# Antibody Fv design against UPF0235 protein A2987_01395

A lysine near the C terminus of the target, UPF0235 protein A2987_01395, stood out at this site: four light-chain residues of the starting Fv met it. The heavy chain covered a nearby helix, the loop after it and an acidic stretch near the N terminus. All structures and binding outcomes here were predicted, and none was measured.

Target sequence (possibly one domain of the protein): MKIFVKVKPNSKEERLEKMDENNYSVWVKEKPREGRANLAAIKILAEHFGVSKSNVILLKGRTSKQKIFEIDKGIS

Starting Fv: VH: EVQLVESGGGLVQPGGSLRLSCAASGFTVKSYAMHWVRQAPGKGLEWVGAITARIRSTNYADSVKGRFTISADTSKNTAYLQMNSLRAEDTAVYYCARQDMSDKYSYLGYWGQGTLVTVSS VL: DIQMTQSPSSLSASVGDRVTITCRASQVINSWLAWYQQKPGKAPKLLIYAASTLQSGVPSRFSGSGSGTDFTLTISSLQPEDFATYYCQQLYNTPWTFGQGTKVEIK

Folding the sequences together gives this model.
Amino acid sequence: MKIFVKVKPNSKEERLEKMDENNYSVWVKEKPREGRANLAAIKILAEHFGVSKSNVILLKGRTSKQKIFEIDKGIS
Amino acid sequence: EVQLVESGGGLVQPGGSLRLSCAASGFTVKSYAMHWVRQAPGKGLEWVGAITARIRSTNYADSVKGRFTISADTSKNTAYLQMNSLRAEDTAVYYCARQDMSDKYSYLGYWGQGTLVTVSS
Amino acid sequence: DIQMTQSPSSLSASVGDRVTITCRASQVINSWLAWYQQKPGKAPKLLIYAASTLQSGVPSRFSGSGSGTDFTLTISSLQPEDFATYYCQQLYNTPWTFGQGTKVEIK
Repeated sequence: MKIFVKVKPNSKEERLEKMDENNYSVWVKEKPREGRANLAAIKILAEHFGVSKSNVILLKGRTSKQKIFEIDKGIS
Repeated sequence: EVQLVESGGGLVQPGGSLRLSCAASGFTVKSYAMHWVRQAPGKGLEWVGAITARIRSTNYADSVKGRFTISADTSKNTAYLQMNSLRAEDTAVYYCARQDMSDKYSYLGYWGQGTLVTVSS
Repeated sequence: DIQMTQSPSSLSASVGDRVTITCRASQVINSWLAWYQQKPGKAPKLLIYAASTLQSGVPSRFSGSGSGTDFTLTISSLQPEDFATYYCQQLYNTPWTFGQGTKVEIK
């Protein structure tokens, strides 16, 4: 399943908001440095979908606030 | 030792409200997704909803959406189920359960003993 | 929503019998399936997760198999304490639906 996620860095709190079936906003405490904010977003998405972090795959937008993730629930 | 203790069940009239509590010990509610599952007398299990308190995420079954609210108070290590606009079909034993994960798969590893809610005139 | 259909709804069996319970998902759920045992007046207890992985402390006479849409719980030699109702649950997508249950009775 592909989802579109707006990542909001430097937040006071970690938070997830579902806008619709495929659109989410995610707040992370980490600075907008590449890699750190992305890893925090992966953790939040994994918790929301009840999957491991390895099942959350960043497809596009490594340096963009607008990102595309794959939630892959295949056999591990 | 992980324990979950539900409370707050009782008799309520249709249209009424009731709040259930799930007191947790042996782990921190903030660190796990917490689920509510109900079972009508003589019937099977029905998933009601869940909360992931750390990220303020909730999910609900369609049968309760808009009427039930799941919340948590991490300072009391307790999850809650607020039930409004109760109907006869909401009569059930309500269980809380902790979501666990092993080998990258989720499941409901620990359950409370349940609390009975009866919705009747 | 993903519907879970268990078969049979009930069965009667003797101590020592091999018991097989099936669970079918309305769509592919890979191995996102758990089995629970429930005795009267008690909470459900996890037996199997990931379709085939036995939970710690569960007797080895219980086994699970299947992937995709068709799943089986097997009790190789039924014991007196195994008379209970068994539920499957899919954990692929919310709502995390259960099967309707299979009651295993003595006889």

H: and L: mark the binder's heavy and light chains, and target residues carry no prefix. Numbering is sequential along each chain. Each step was made on, and compared with, the best design so far.

Step 1. H:Thr52Ile and H:Arg54Leu changed CDR-H2, and H:Asp103Trp changed CDR-H3. The arginine had formed salt bridges with Glu14 and Glu47, the threonine had grazed Glu47, and the aspartate had no steady contact. With these mutations, the binder was predicted to hold the target far less firmly, and they were dropped. No reliable pose emerged. Leucine cannot pair with carboxylates, a plausible cause, though the mutations were not separated.

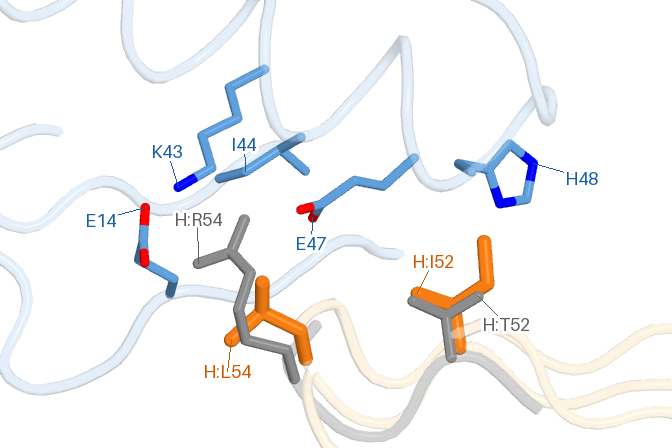
H:Arg54Leu and H:Thr52Ile overlaid on the earlier pose near Glu14 and Glu47, with old side chains gray, new ones orange and target residues blue. Each close-up shows one of several predicted models, with close polar atoms joined by dashes; a bond that most other predictions lack is treated as absent in the text.

Step 2. H:Met101Arg, H:Tyr105Phe and H:Tyr107Phe in CDR-H3 came with L:Ser31Arg in CDR-L1. The methionine had packed against Val51 and Ser52, H:Tyr105 had brushed Ile75 and Ser76, and the others had no stable contact. Predicted binding was roughly preserved, and the starting design stayed. H:Arg101 only skimmed Gly50 to Ser52, the other new residues made no lasting contact, and L:Asn30 gained packing on Ile75. Small losses and gains may have cancelled.

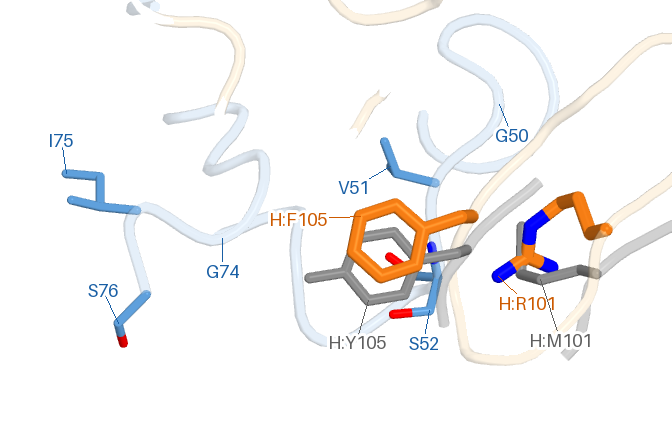
H:Met101Arg and H:Tyr105Phe with Gly50 to Ser52 and Gly74 to Ser76.

Step 3. H:Ser57Arg in CDR-H2 and L:Asn93Glu in CDR-L3 replaced hydrogen-bond partners of His48 and Lys73, respectively. The pair left the Fv a far weaker binder in the prediction and was discarded. Its placement was uncertain. Glutamate might be expected to suit a lysine, so arginine's bulk beside His48 was one possible explanation.

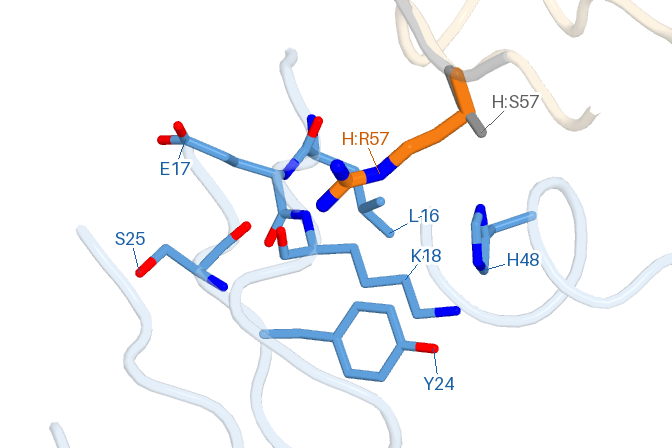
H:Ser57Arg overlaid on the earlier pose near Leu16 and His48.

Step 4. H:Arg54Ser replaced the partner of Glu14 and Glu47, while L:Ser31Lys changed a residue with no steady contact. Following these mutations, the modelled complex was far less stable, and neither was kept. No convincing pose was found. Since L:31 had accepted a positive charge in step 2, the missing salt bridges were the likelier cause.

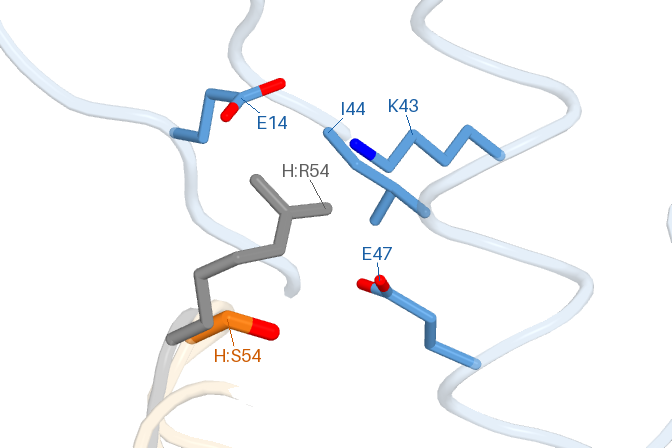
H:Arg54Ser overlaid on the earlier pose near Glu14, Lys43 and Glu47.

Step 5. L:Asn30Pro and L:Trp32Phe altered two CDR-L1 residues that had hydrogen-bonded to the Lys73 backbone. The tryptophan had also packed against Val51 and Lys73. With this pair, the binder was expected to hold the target much less firmly, so it was set aside. The pose was unresolved. Neither new side chain can donate a hydrogen bond, which probably cost the grip on that backbone.

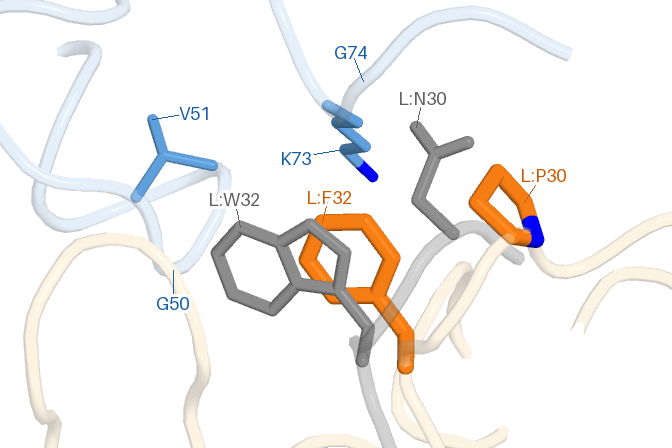
L:Trp32Phe and L:Asn30Pro beside Val51, Lys73 and Gly74.

Step 6. H:Ile55Tyr and H:Arg56Lys came with L:Ser31Gly and L:Tyr92His. H:Ile55 had made a backbone hydrogen bond with Leu16 and packed on Ile44 and His48, while H:Arg56 had paired with Glu13. L:Tyr92 had lain against Lys73, bonding to it through its own backbone, and L:Ser31 had no stable contact. Computed binding was severely impaired, and the set was rejected. No dependable pose remained. Tyrosine may have been too large for the space beside Ile44, but any of the four could have contributed.

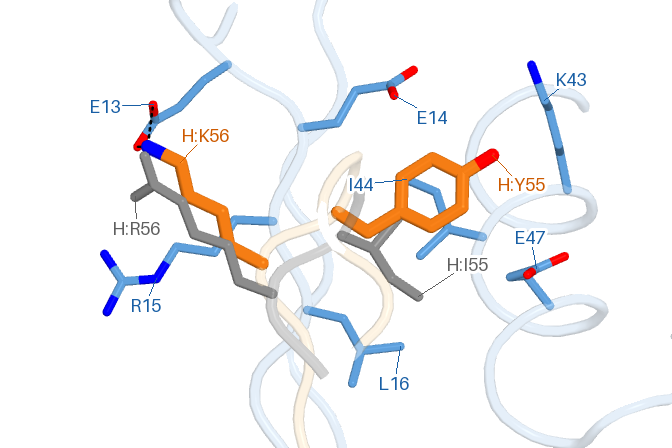
H:Ile55Tyr and H:Arg56Lys near Glu13, Leu16 and Ile44.

Step 7. H:Thr52Asn changed a light contact with Glu47, and L:Trp32Ser replaced the ring lying on Val51 and Lys73. These left the Fv a much weaker predicted binder and were not retained. The Fv could not be placed with confidence. Serine offers neither the surface nor the reach of an indole, so, as in step 5, losing tryptophan was a reasonable suspect.

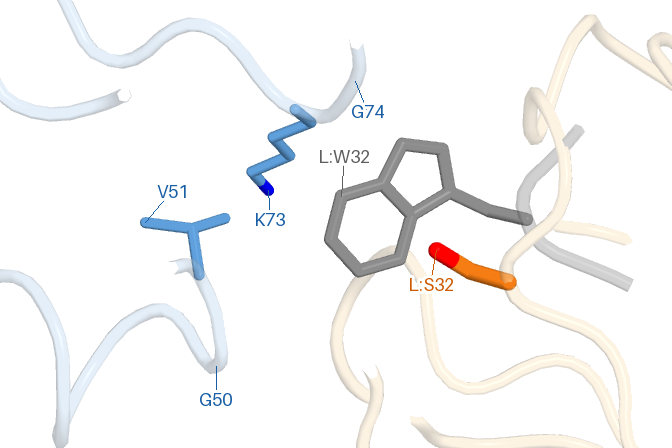
L:Trp32Ser beside Val51 and Lys73.

Step 8. H:Val29Ile changed a CDR-H1 residue without steady target contact, and H:Met101Tyr changed the one resting on Val51 and Ser52. Following both, the complex was predicted to be far less stable, and the starting design stayed. No trustworthy pose resulted. A rigid ring may fit this loop worse than flexible methionine or arginine, although an indirect effect of H:Ile29 was not excluded.

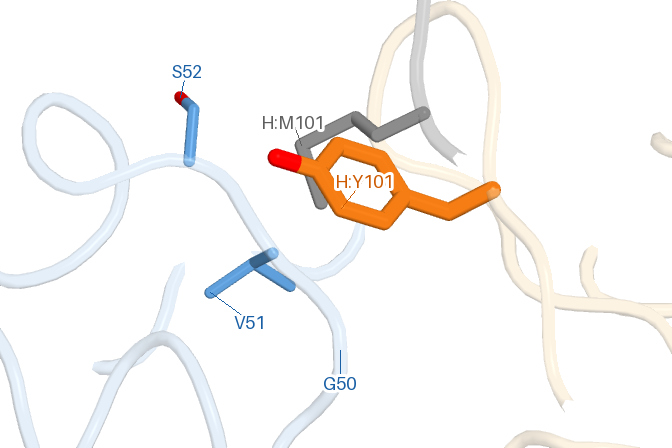
H:Met101Tyr beside Gly50, Val51 and Ser52.

Step 9. H:Thr52Ile, H:Gln99Glu, L:Val28His and L:Tyr92Ala were combined. The threonine had grazed Glu47 and the glutamine Gly50, the valine had no lasting contact, and the tyrosine had packed on Lys73. With these four, the modelled binder held the target more firmly and became the best design so far. H:Ile52 packed on Glu47, H:Glu99 still grazed Gly50, and L:His28 brushed Gly74 and Ile75. L:Ala92 kept the backbone bond to Lys73, and L:Leu91 added another as L:Asn93 lost its bond. Better packing on the helix or a resettled CDR-L3 may have helped. H:Ile52 now seemed an unlikely culprit for step 1.

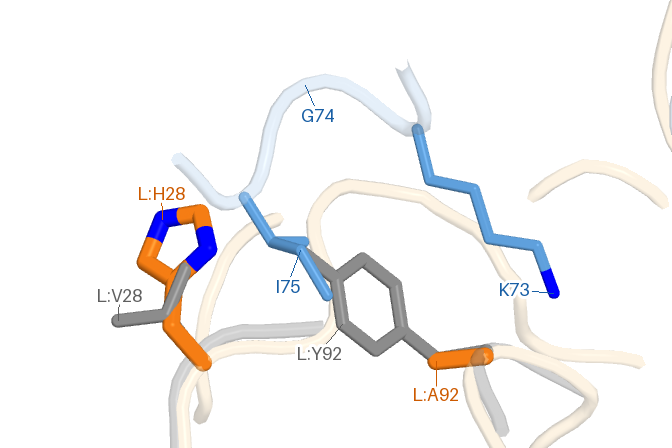
L:Tyr92Ala and L:Val28His beside Lys73, Gly74 and Ile75.

Step 10. H:Ser106Thr replaced a hydrogen-bond partner of the Gly50 backbone, and H:Tyr107Phe changed its neighbour, which had no steady contact. Predicted binding was improved, and both were carried forward. H:Thr106 packed on Gly50 instead of bonding to it, H:Met101 lost its packing there, and H:Phe107 stayed off the target. These contacts did not clearly explain the gain.

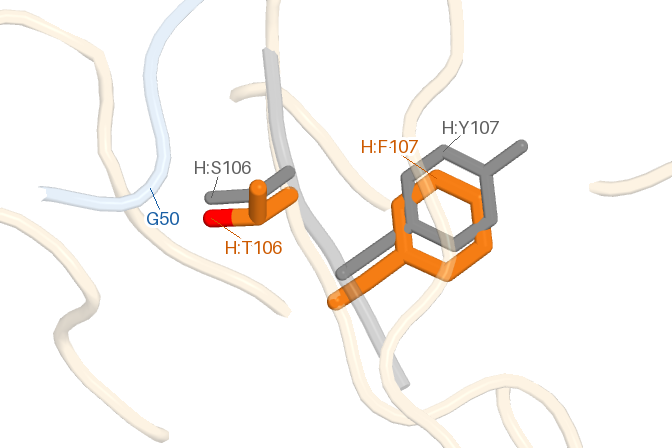
H:Ser106Thr and H:Tyr107Phe with Gly50.

Step 11. H:Asn59Tyr enlarged a CDR-H2 residue that had just reached His48, and H:Met101Leu changed the contact with Val51 and Ser52. The pair left the Fv a far weaker binder by prediction and was dropped. No reliable pose was obtained. Leucine resembles methionine in size and hydrophobicity, so crowding by tyrosine near His48 seemed more plausible.

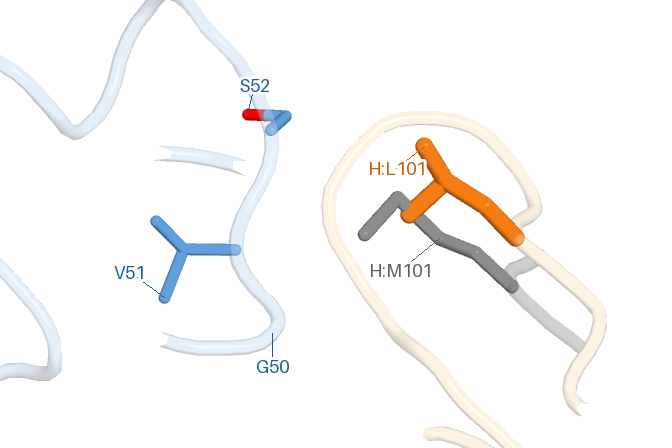
H:Met101Leu beside Gly50, Val51 and Ser52.

Step 12. H:Val29Phe, H:Arg54Ser, H:Gly109Ala and L:Trp96Leu were made together. The arginine had bridged Glu14 and Glu47, the tryptophan had brushed Phe49 and Lys73, and the other two had no stable contact. Following these mutations, the computed complex was much less stable, and none was kept. Its pose was uncertain. The result echoed step 4, although the other changes could also have disturbed the loops.

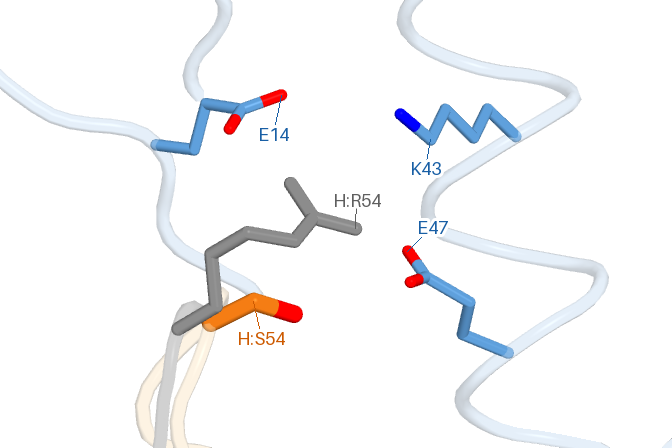
H:Arg54Ser overlaid on the earlier pose near Glu14, Lys43 and Glu47.

Step 13. H:Arg54Trp, H:Ile55Val and H:Ser57Arg came with L:Leu91Phe. The heavy-chain residues had engaged Glu14 and Glu47, Leu16 and Ile44, and His48, respectively, while the L:Leu91 backbone had bonded to Lys73. With this set, the binder was predicted to hold the target far less firmly, and it was discarded. The pose shifted. H:Trp54 bonded to the Leu58 backbone and packed on Leu59 and Arg62, H:Val55 met Ile57, and H:Arg57 lay on Leu59 and paired with Glu70. L:Phe91 had no steady contact. CDR-H2 had apparently lost its match to the original site, and the new contacts did not compensate.

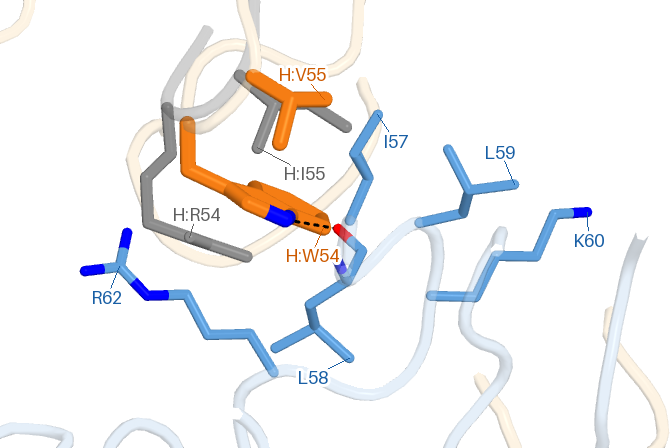
H:Arg54Trp and H:Ile55Val near Ile57, Leu58, Leu59 and Arg62, with the old binder overlaid on the variant's pose.

Step 14. H:Arg54Tyr, H:Ile55Val, H:Lys104Tyr and L:His28Gln were combined. The first two positions had engaged the glutamate pair, Leu16 and Ile44. The lysine had packed on Ser52 and hydrogen-bonded to Ser54, and the histidine had grazed Gly74 and Ile75. Modelled binding was greatly impaired, and the set was rejected. No credible pose appeared. The lost charge at H:54 was again a likely contributor.

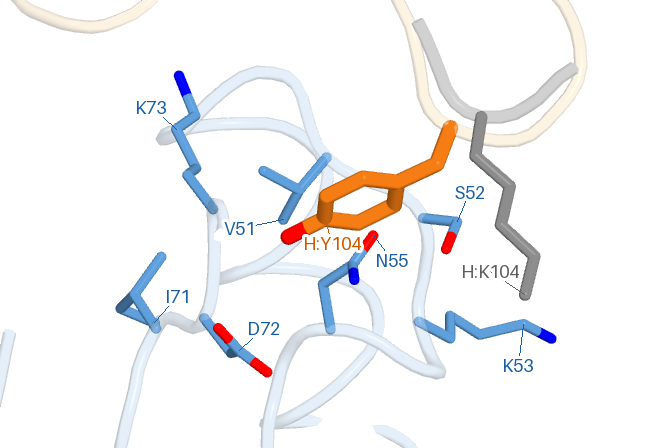
H:Lys104Tyr overlaid on the earlier pose near Val51, Ser52 and Asn55.

Step 15. L:Ile29Arg and L:Ser31Arg put two positive charges in CDR-L1. The isoleucine had touched Ile75 lightly, and the serine had no lasting contact. The pair left the Fv a stronger predicted binder and was carried forward. L:Arg29 still only grazed Ile75, and neither arginine formed a salt bridge with the target. Elsewhere, H:Ile55 regained packing on His48 and L:Ala92 packed on Ile75, suggesting an indirect effect on how the Fv sat.

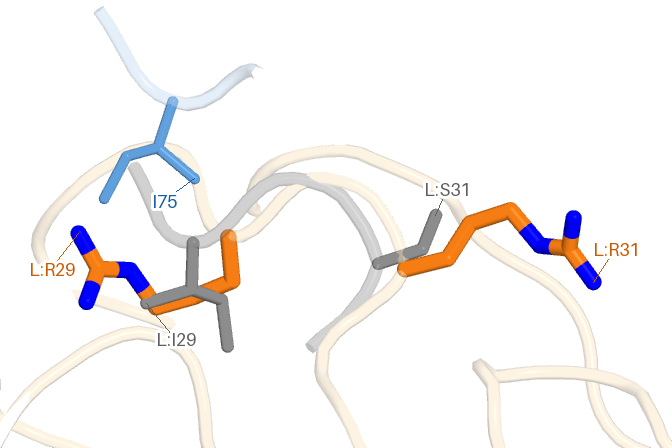
L:Ile29Arg and L:Ser31Arg with Ile75.

Step 16. H:Glu99Gln and H:Thr106Ser restored starting residues, alongside H:Met101Leu. The glutamate had skimmed Gly50, the threonine had packed on it, and the methionine had rested on Val51 and Ser52. Following these mutations, the predicted complex was more stable, and all three were kept. H:Gln99 still skimmed Gly50, H:Leu101 kept the packing, and H:Ser106 recovered its hydrogen bond to the Gly50 backbone, while L:Leu91 lost its bond to Lys73. Leucine and serine may suit this loop as a pair, though neither was tested alone. Leucine's acceptance here also pointed to H:Tyr59 as the trouble in step 11.

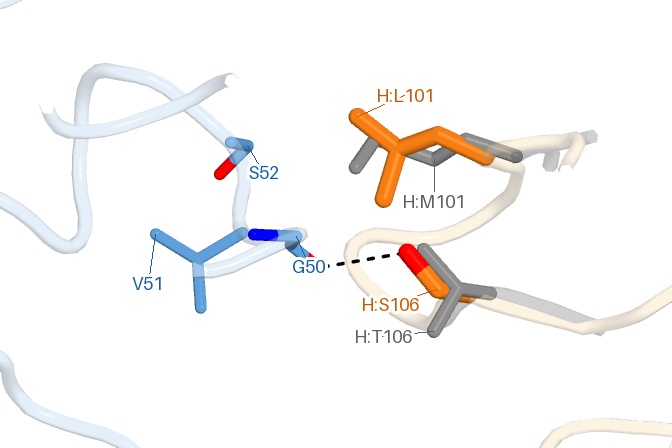
H:Met101Leu and H:Thr106Ser beside Gly50, Val51 and Ser52.

The step 16 design was the best overall, with a confidently modelled interface and far better predicted binding than the start. It carried H:Thr52Ile, H:Met101Leu, H:Tyr107Phe, L:Val28His, L:Ile29Arg, L:Ser31Arg and L:Tyr92Ala.

Final Fv: VH: EVQLVESGGGLVQPGGSLRLSCAASGFTVKSYAMHWVRQAPGKGLEWVGAIIARIRSTNYADSVKGRFTISADTSKNTAYLQMNSLRAEDTAVYYCARQDLSDKYSFLGYWGQGTLVTVSS VL: DIQMTQSPSSLSASVGDRVTITCRASQHRNRWLAWYQQKPGKAPKLLIYAASTLQSGVPSRFSGSGSGTDFTLTISSLQPEDFATYYCQQLANTPWTFGQGTKVEIK

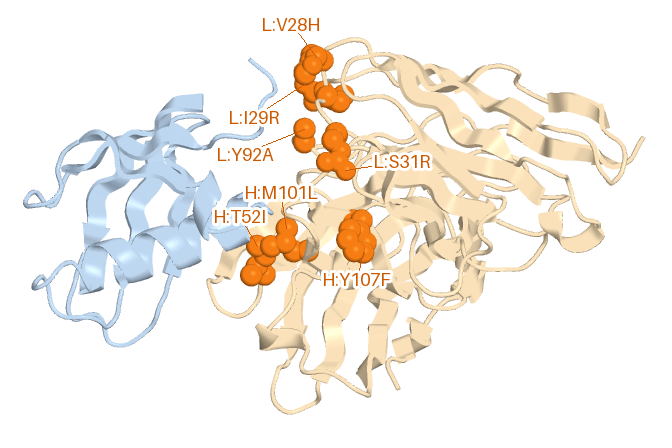
The final complex, with the target pale blue, the binder pale orange and side chains that differ from the start as orange spheres.

For the target's acidic patch and helix, the predictions favored arginine at H:54 for Glu14 and Glu47, and at H:56 for Glu13. They favored isoleucines at H:52 and H:55 against Glu47, Leu16, Ile44 and His48, with a small hydrogen-bonding serine at H:57. The Gly50 to Ser52 loop suited aliphatic leucine at H:101, lysine at H:104 and serine or threonine at H:106. Lys73 was held by hydrogen bonds from L:Asn30, L:Trp32 and the backbone of L:92, where alanine sufficed, while the tryptophan also covered Val51.

The predictions argued against replacing H:Arg54 or L:Trp32 and, more tentatively, against bulkier residues at H:55, H:57 and H:59 or an aromatic ring at H:101. Every step changed several residues, so these preferences remained inferences.